Biochemist: The target is UPF0235 protein I1E95_04230 from Synechococcales: MTASESIALWIQPRSRRNEVVGLRDDAVVIRLTAQPVEGAANEALQRFIAERLGVAASRVALVRGQSSRRKWIAVEGFSVDEVRCALLGLRGRQK

The starting minibinder is: SREEELFFLFLKEVAKYFNALENAKSKEEVKKAAEDFEKWYASAVKKFKGKTLEYVKGVRKELLAEVEERLRELQ

Predicted structure:
């Protein structure tokens, strides 16, 4: 894990739908419909994360891996564990 | 919190340096990005203390490790 406040992701582009697949080496695996064009995939990822967590897209930062399928993101106001759980559907942020 | 906001903004700025390192095509570009980062970092780090400072220093350590890796990869 690159930084204690960012979560590692594995991105699978050109999929049939945007979805969280599971875990791989402690990284959350995410499928995106976006083409592997760097800017489009990164924007799609940020929107997907923001929608899943119920926050504005400006609160999602792609910290590392802009040109890689291995990416690290941070969400303002969320810990790594909170983001991971929300993405995996284990215990959504609520209350 | 104010501390969480500051750290998030710190990470957004650091992301620009990680991106520059990932896209660098020469050792010279890597060295330039590293120099720019250190100049900015010297001022930015002063905003943090306690546990958050530990995280900030960890992020710097990660970025410097990426610098070393990119220097080994490029001709």
């Amino acid at each position: 894990m690159t930084a204690s406040e960012s979560i590692a992701l594995w991105i699978q582009p050109r999929s049939r739908r945007n979805e969280v697949v599971g875990l791989r080496d402690d990284a959350v695996v995410i499928r995106l419909t976006a083409q592997p064009v760097e800017g489009a995939a990164n924007e799609a990822l940020q929107r997907f994360i923001a929608e899943r967590l119920g926050v504005a897209a400006s609160r999602v930062a792609l910290v590392r891996g802009q040109s890689s399928r291995r990416k690290w993101i941070a969400v303002e106001g969320f810990s790594v564990d909170e983001v991971r759980c929300a993405l995996l559907g284990l215990r959504g942020r609520q209350k | 919190s104010r501390e969480e906001e500051l750290f998030f903004l710190f990470l957004k700025e650091v992301a620009k340096y990680f991106n520059a390192l990932e896209n660098a095509k020469s050792k010279e570009e890597v060295k330039k990005a590293a120099e720019d980062f250190e100049k900015w970092y010297a001022s930015a780090v002063k905003k943090f203390k306690g546990k958050t400072l530990e995280y900030v220093k960890g992020v710097r350590k990660e970025l410097l490790a990426e610098v070393e890796e990119r220097l080994r990869e490029l001709q």

All structures and binding effects here are computed, not measured.

Binder Glu62, on helix 3, rests against target Thr2. How does Glu62→Tyr affect the bound state?

Structural biologist: It is predicted to be destabilised. No reliable pose emerges, but a bulky ring may fit poorly beside the target's N-terminal loop.

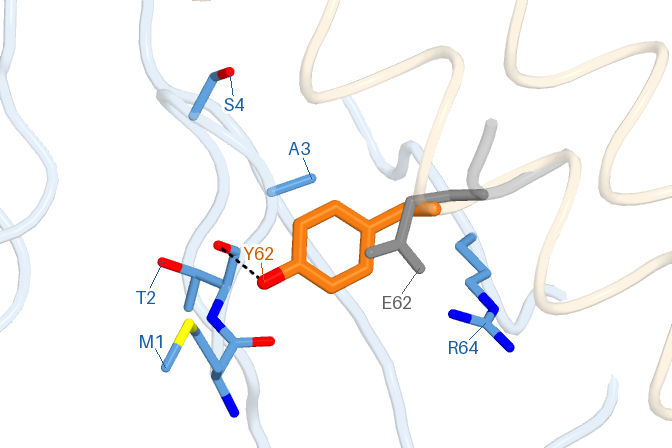
Glu62→Tyr near target Thr2 and Ser4, with the old side chain gray, the new one orange and target residues blue. In every panel, a dashed line is a polar contact in that particular model; the text counts only contacts that most of the models share.

Biochemist: Binder Phe18, on helix 1, lies against target Arg64. Is Phe18→Ile stronger, weaker or no different?

Structural biologist: Weaker, by prediction. Its placement is uncertain, though branched isoleucine probably cannot replace a flat ring against arginine.

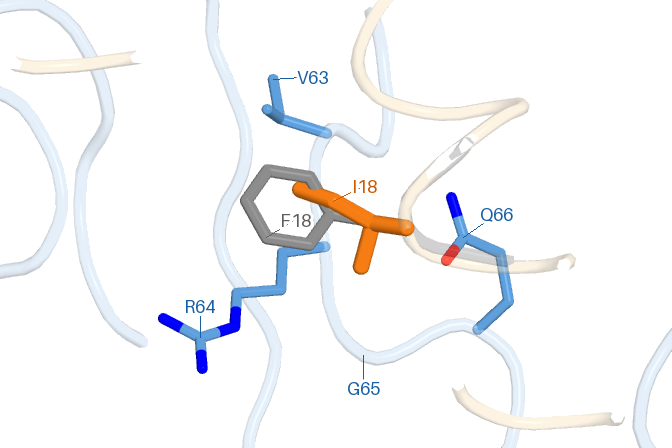
Phe18→Ile overlaid on the earlier pose, near target Val63 and Arg64.

Biochemist: Binder Phe8, also on helix 1, touches target Arg59, Val60, Ala61, Ala74, Val75 and Glu76. Is Phe8→Leu an improvement?

Structural biologist: No, a predicted step backward, with no dependable pose. Leucine may cover too little of this broad patch.

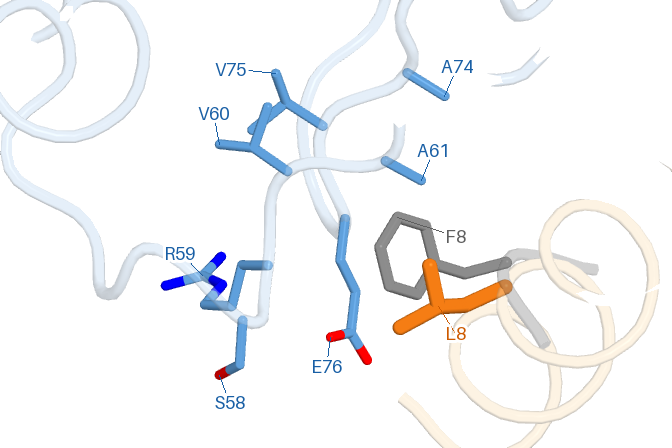
Phe8→Leu overlaid on the earlier pose, near target Val60 and Val75.

Biochemist: Binder Glu22, on helix 1, hydrogen-bonds to the backbone of target Gly65, Gln66 and Ser67, and to the Ser67 side chain. True or false: Glu22→Tyr strengthens binding.

Structural biologist: False; predicted binding weakens. The geometry is unresolved, but tyrosine presumably cannot reproduce the carboxylate's hold on that loop.

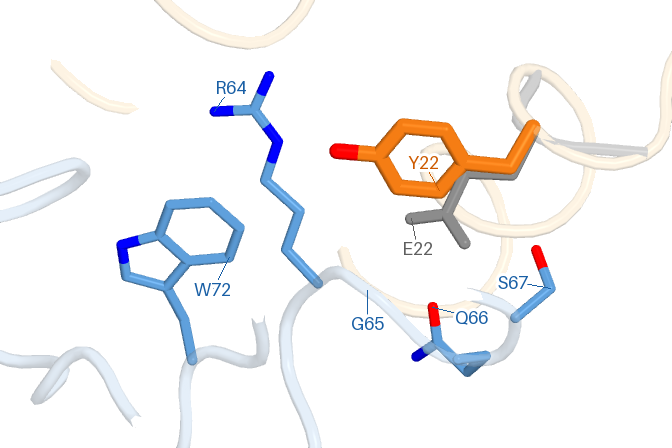
Glu22→Tyr overlaid on the earlier pose, near target Gly65, Gln66 and Ser67.

Biochemist: What is your verdict on Phe18→Leu, replacing the ring against target Arg64?

Structural biologist: Unfavourable; computed binding drops, and no clear pose emerges. As with isoleucine, hydrophobicity alone seems insufficient.

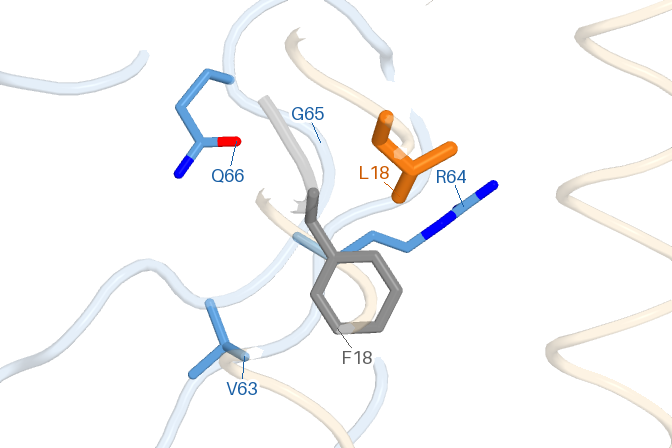
Phe18→Leu near target Val63 and Arg64.

Biochemist: Binder Leu11, on helix 1, meets Val63 on a target strand. What does Leu11→His do to the bound state?

Structural biologist: It is expected to destabilise it. The new contacts are uncertain, but polar histidine is probably a poor partner for valine.

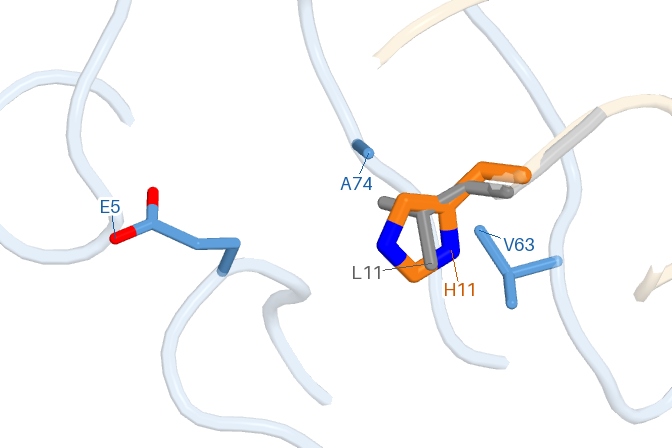
Leu11→His overlaid on the earlier pose, near target Val63 and Ala74.

Biochemist: One turn along, binder Ala15 also touches target Val63. Does Ala15→Met give a stronger binder, a weaker one or no change?

Structural biologist: A weaker one in the predictions, without a settled pose. Methionine may crowd a spot where the helix approaches the strand closely.

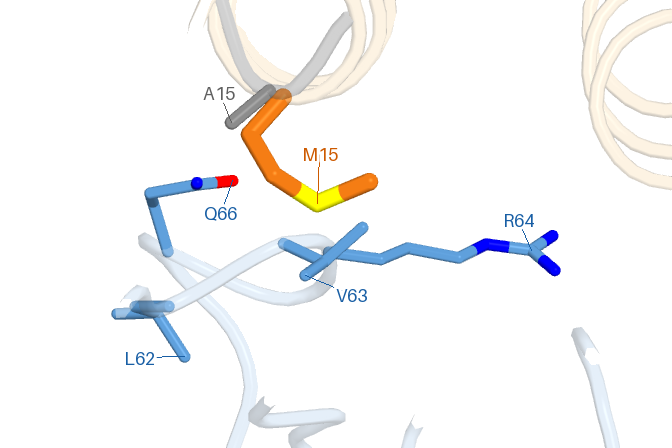
Ala15→Met overlaid on the earlier pose, near target Leu62 and Val63.

Biochemist: Phe8→Arg replaces the ring lying across target Val60, Ala61 and their neighbours. Does it improve on the current lead?

Structural biologist: No, it is a modelled setback, so the starting design stays. There is no trustworthy pose, but a positive charge may suit neither those nonpolar residues nor target Arg59.

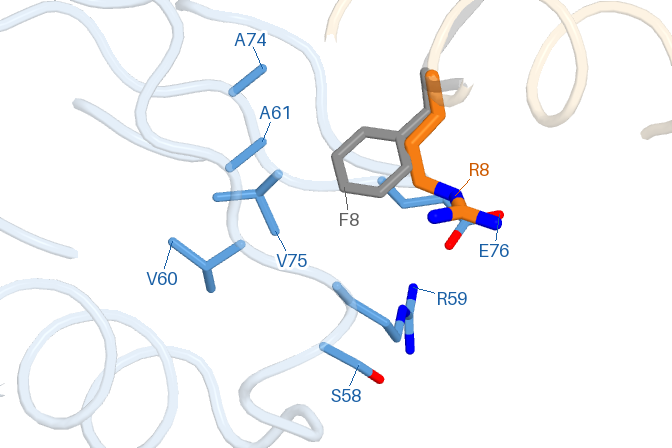
Phe8→Arg overlaid on the earlier pose, near target Arg59 and Glu76.

Biochemist: Binder Tyr55, on helix 3, contacts target Ser4 and Glu5. True or false: Tyr55→Lys strengthens binding.

Structural biologist: True; predicted binding improves greatly, and this mutant becomes the current lead. Lys55 touches target Glu5 but not Ser4. Binder Glu22 gains packing against target Ser67, while binder Phe8 loses target Ala74. A positive charge near Glu5 plausibly helps, although no salt bridge is modelled.

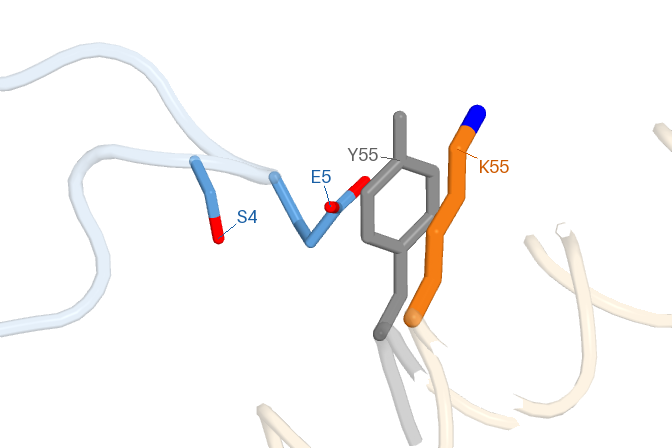
Tyr55→Lys near target Ser4 and Glu5.

Biochemist: With Lys55 in place, binder Phe18 touches target Val63 and Arg64. What verdict does Phe18→Leu get now?

Structural biologist: Very unfavourable; computed binding falls sharply, again without a reliable pose. The ring appears to matter in both backgrounds.

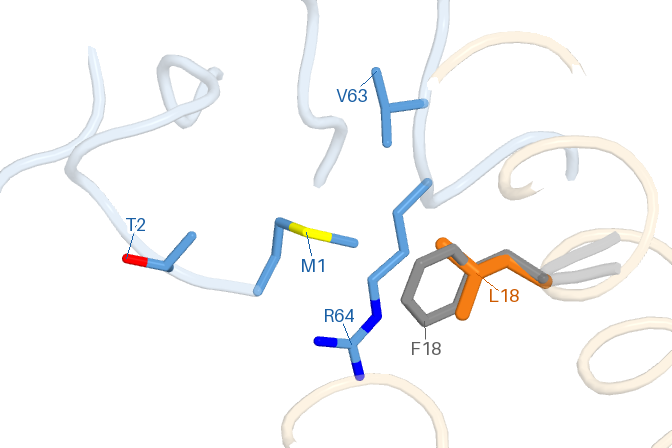
Phe18→Leu near target Thr2, Val63 and Arg64.

Biochemist: Binder Arg72, on helix 3, has no lasting target contact. How does Arg72→Lys affect the bound state?

Structural biologist: Its predicted stability is essentially unaltered, so the mutation is not kept. Lysine also makes no steady contact, which probably explains the tolerance, although binder Glu22 gains packing against target Gln66.

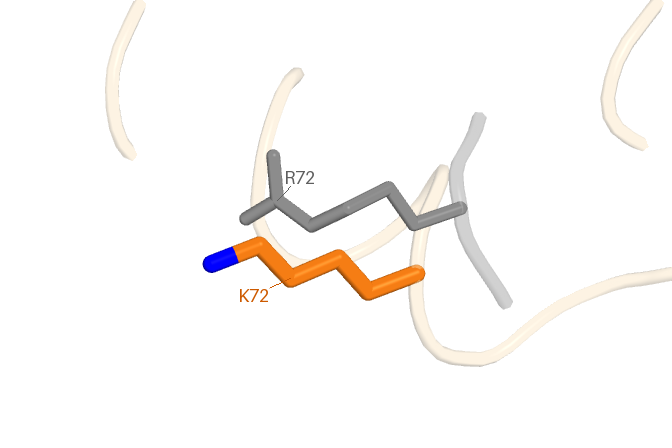
Arg72→Lys, with no target residue close enough to draw.

Biochemist: In the current lead, Leu11 only grazes target Glu5, Val63 and Ala74. Is Leu11→Arg stronger, weaker or unchanged?

Structural biologist: Much weaker, by prediction. Arginine settles against target Val63, and binder Phe18 loses its contact there. Placing charge on this nonpolar surface may be costly.

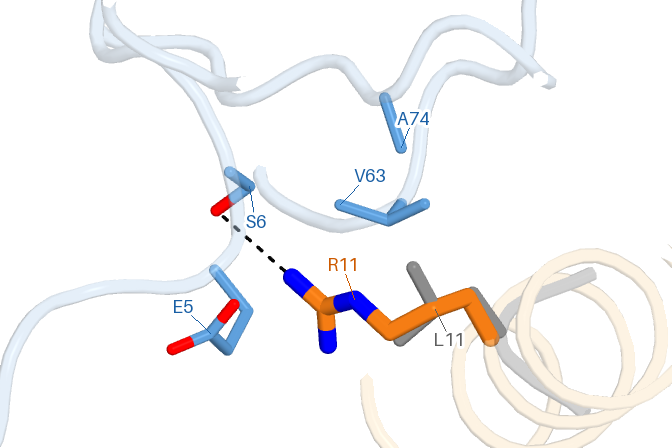
Leu11→Arg near target Glu5, Val63 and Ala74.

Biochemist: Binder Glu22 sits against target Gly65 and Ser67, hydrogen-bonding to the Gln66 and Ser67 backbone and the Ser67 side chain. Is Glu22→Asn an improvement?

Structural biologist: No, a large predicted step backward. Only the bond to the target's Ser67 side chain survives. Shorter, neutral asparagine seems unable to engage the loop backbone.

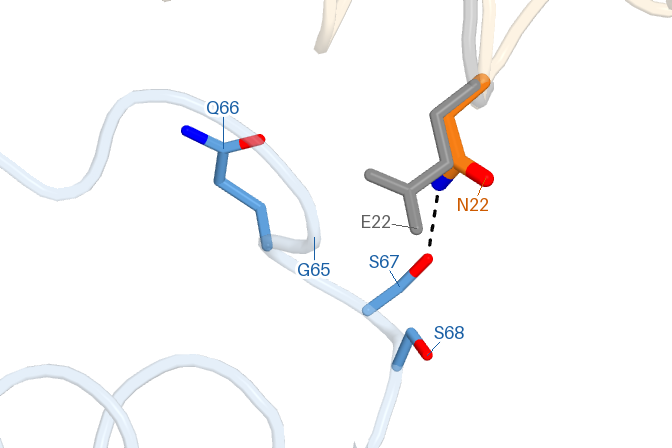
Glu22→Asn near target Gly65, Gln66 and Ser67.

Biochemist: Binder Phe8 now covers target Arg59, Val60, Ala61, Val75 and Glu76. True or false: Phe8→Trp strengthens binding.

Structural biologist: False; modelled binding gets far weaker. Tryptophan keeps those partners and adds target Ala74, so the contacts do not explain the loss. The larger ring may fit with strain.

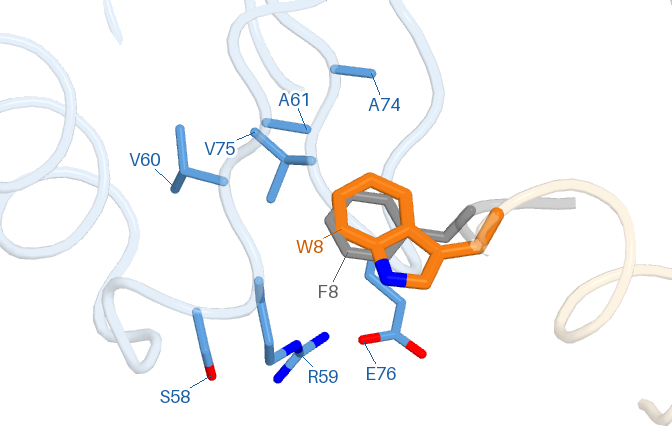
Phe8→Trp near target Val60, Ala74 and Glu76.

Biochemist: What is your verdict on Phe18→Tyr, which adds a hydroxyl to the ring against target Val63 and Arg64?

Structural biologist: Favourable; predicted binding rises, and Tyr18 joins Lys55 in the current lead. Both contacts persist, and binder Phe8 gains target Ser58. Keeping the ring likely preserves the packing, but no hydrogen bond from the hydroxyl to the target appears, so the gain is not fully explained.

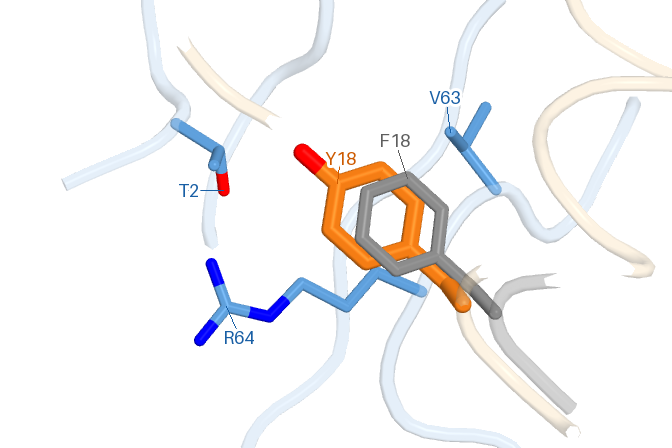
Phe18→Tyr near target Thr2, Val63 and Arg64.

Biochemist: Binder Phe8 thus spans target Ser58 through Ala61, plus Val75 and Glu76. What is the impact of Phe8→His on the bound state?

Structural biologist: It is strongly destabilised in the predictions. Binder His8 and Lys12 both hydrogen-bond to the backbone of target Ser58, but His8 misses target Val75, and binder Glu22 loses target Gly65. The new bonds apparently cannot repay the lost nonpolar packing.

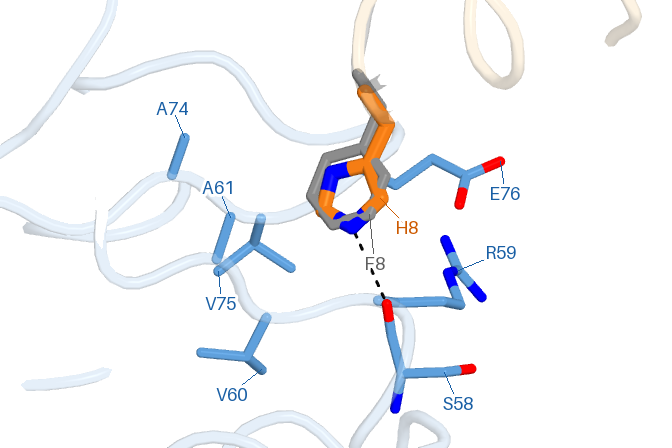
Phe8→His near target Ser58, Val60 and Val75.

Biochemist: Binder Glu62 now touches target Thr2 and hydrogen-bonds to the backbone and side chain of target Ser4. Is Glu62→Gln stronger, weaker or no different?

Structural biologist: About the same by prediction, so Glu62 stays. Glutamine only brushes target Thr2, Ala3 and Ser4, suggesting that those hydrogen bonds add little net stability.

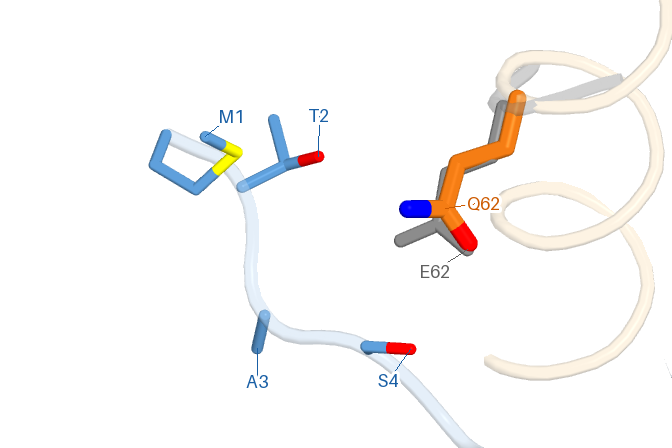
Glu62→Gln near target Thr2, Ala3 and Ser4.

Biochemist: Phe8→Ser removes the ring from the patch around target Val60 and Val75. Is that an improvement on the current lead?

Structural biologist: No, computed binding is far worse, and no convincing pose emerges. Small, polar serine probably leaves the patch uncovered.

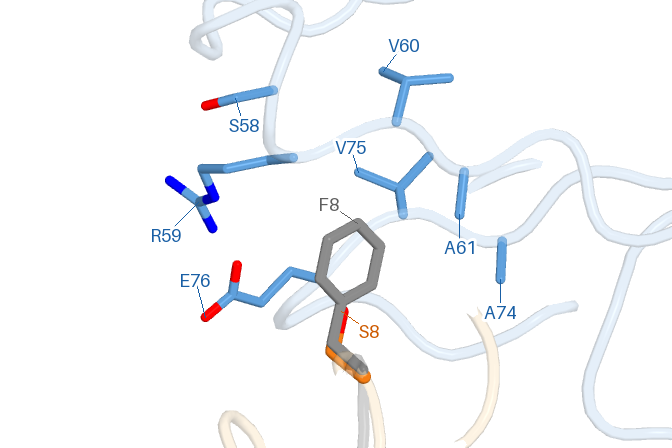
Phe8→Ser near target Val60, Ala61 and Val75.

Biochemist: Binder Glu4, early in helix 1, makes glancing contact with target Glu76 and Gly77. True or false: Glu4→Ser strengthens binding.

Structural biologist: False; predicted binding is essentially unchanged, and Glu4 stays. Serine hydrogen-bonds to the backbone of target Gly77, while binder Phe8 loses target Ser58. These changes may be minor or may cancel.

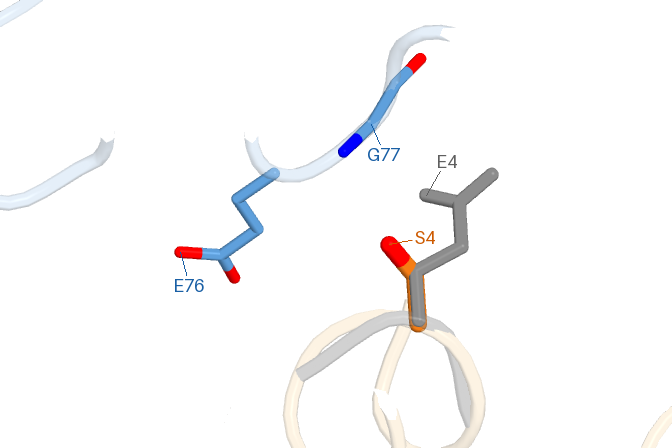
Glu4→Ser near target Glu76 and Gly77.

Biochemist: Which design is best overall?

Structural biologist: The one carrying Tyr55→Lys and Phe18→Tyr, which has a confidently modelled interface and is predicted to bind far better than the start: SREEELFFLFLKEVAKYYNALENAKSKEEVKKAAEDFEKWYASAVKKFKGKTLEKVKGVRKELLAEVEERLRELQ

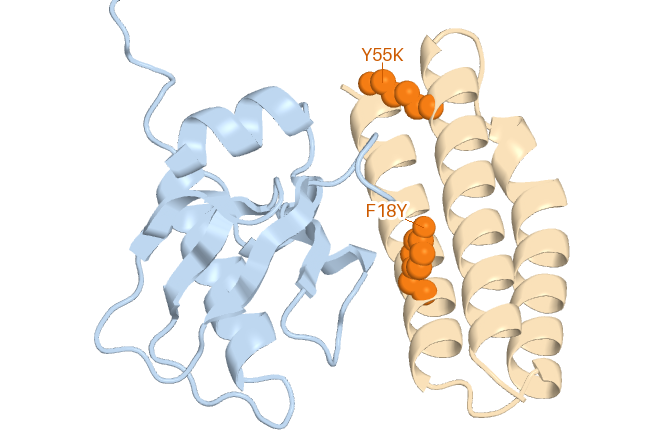
The final complex, with the target pale blue, the binder pale orange, and binder Tyr18 and Lys55 as orange spheres.

Biochemist: What does this target want from a binder?

Structural biologist: On binder helix 1, the predictions favour Phe8 on the patch around target Val60, an aromatic ring at position 18, preferably tyrosine, against target Val63 and Arg64, and Glu22 bonding to the backbone of target Gln66 and Ser67. Near target Val63, they favour the binder's nonpolar Leu11 and small Ala15.

On helix 3, they prefer lysine to tyrosine at position 55, beside target Glu5. Binder Glu66 forms a modelled salt bridge with target Arg64, though no mutant tests it. Binder positions 4, 62 and 72 tolerate serine, glutamine and lysine, respectively.

The predictions argue against smaller, larger or more polar replacements for binder Phe8, aliphatic residues at 18, histidine or arginine at 11, added bulk at 15, tyrosine at 62, and giving up the carboxylate at 22.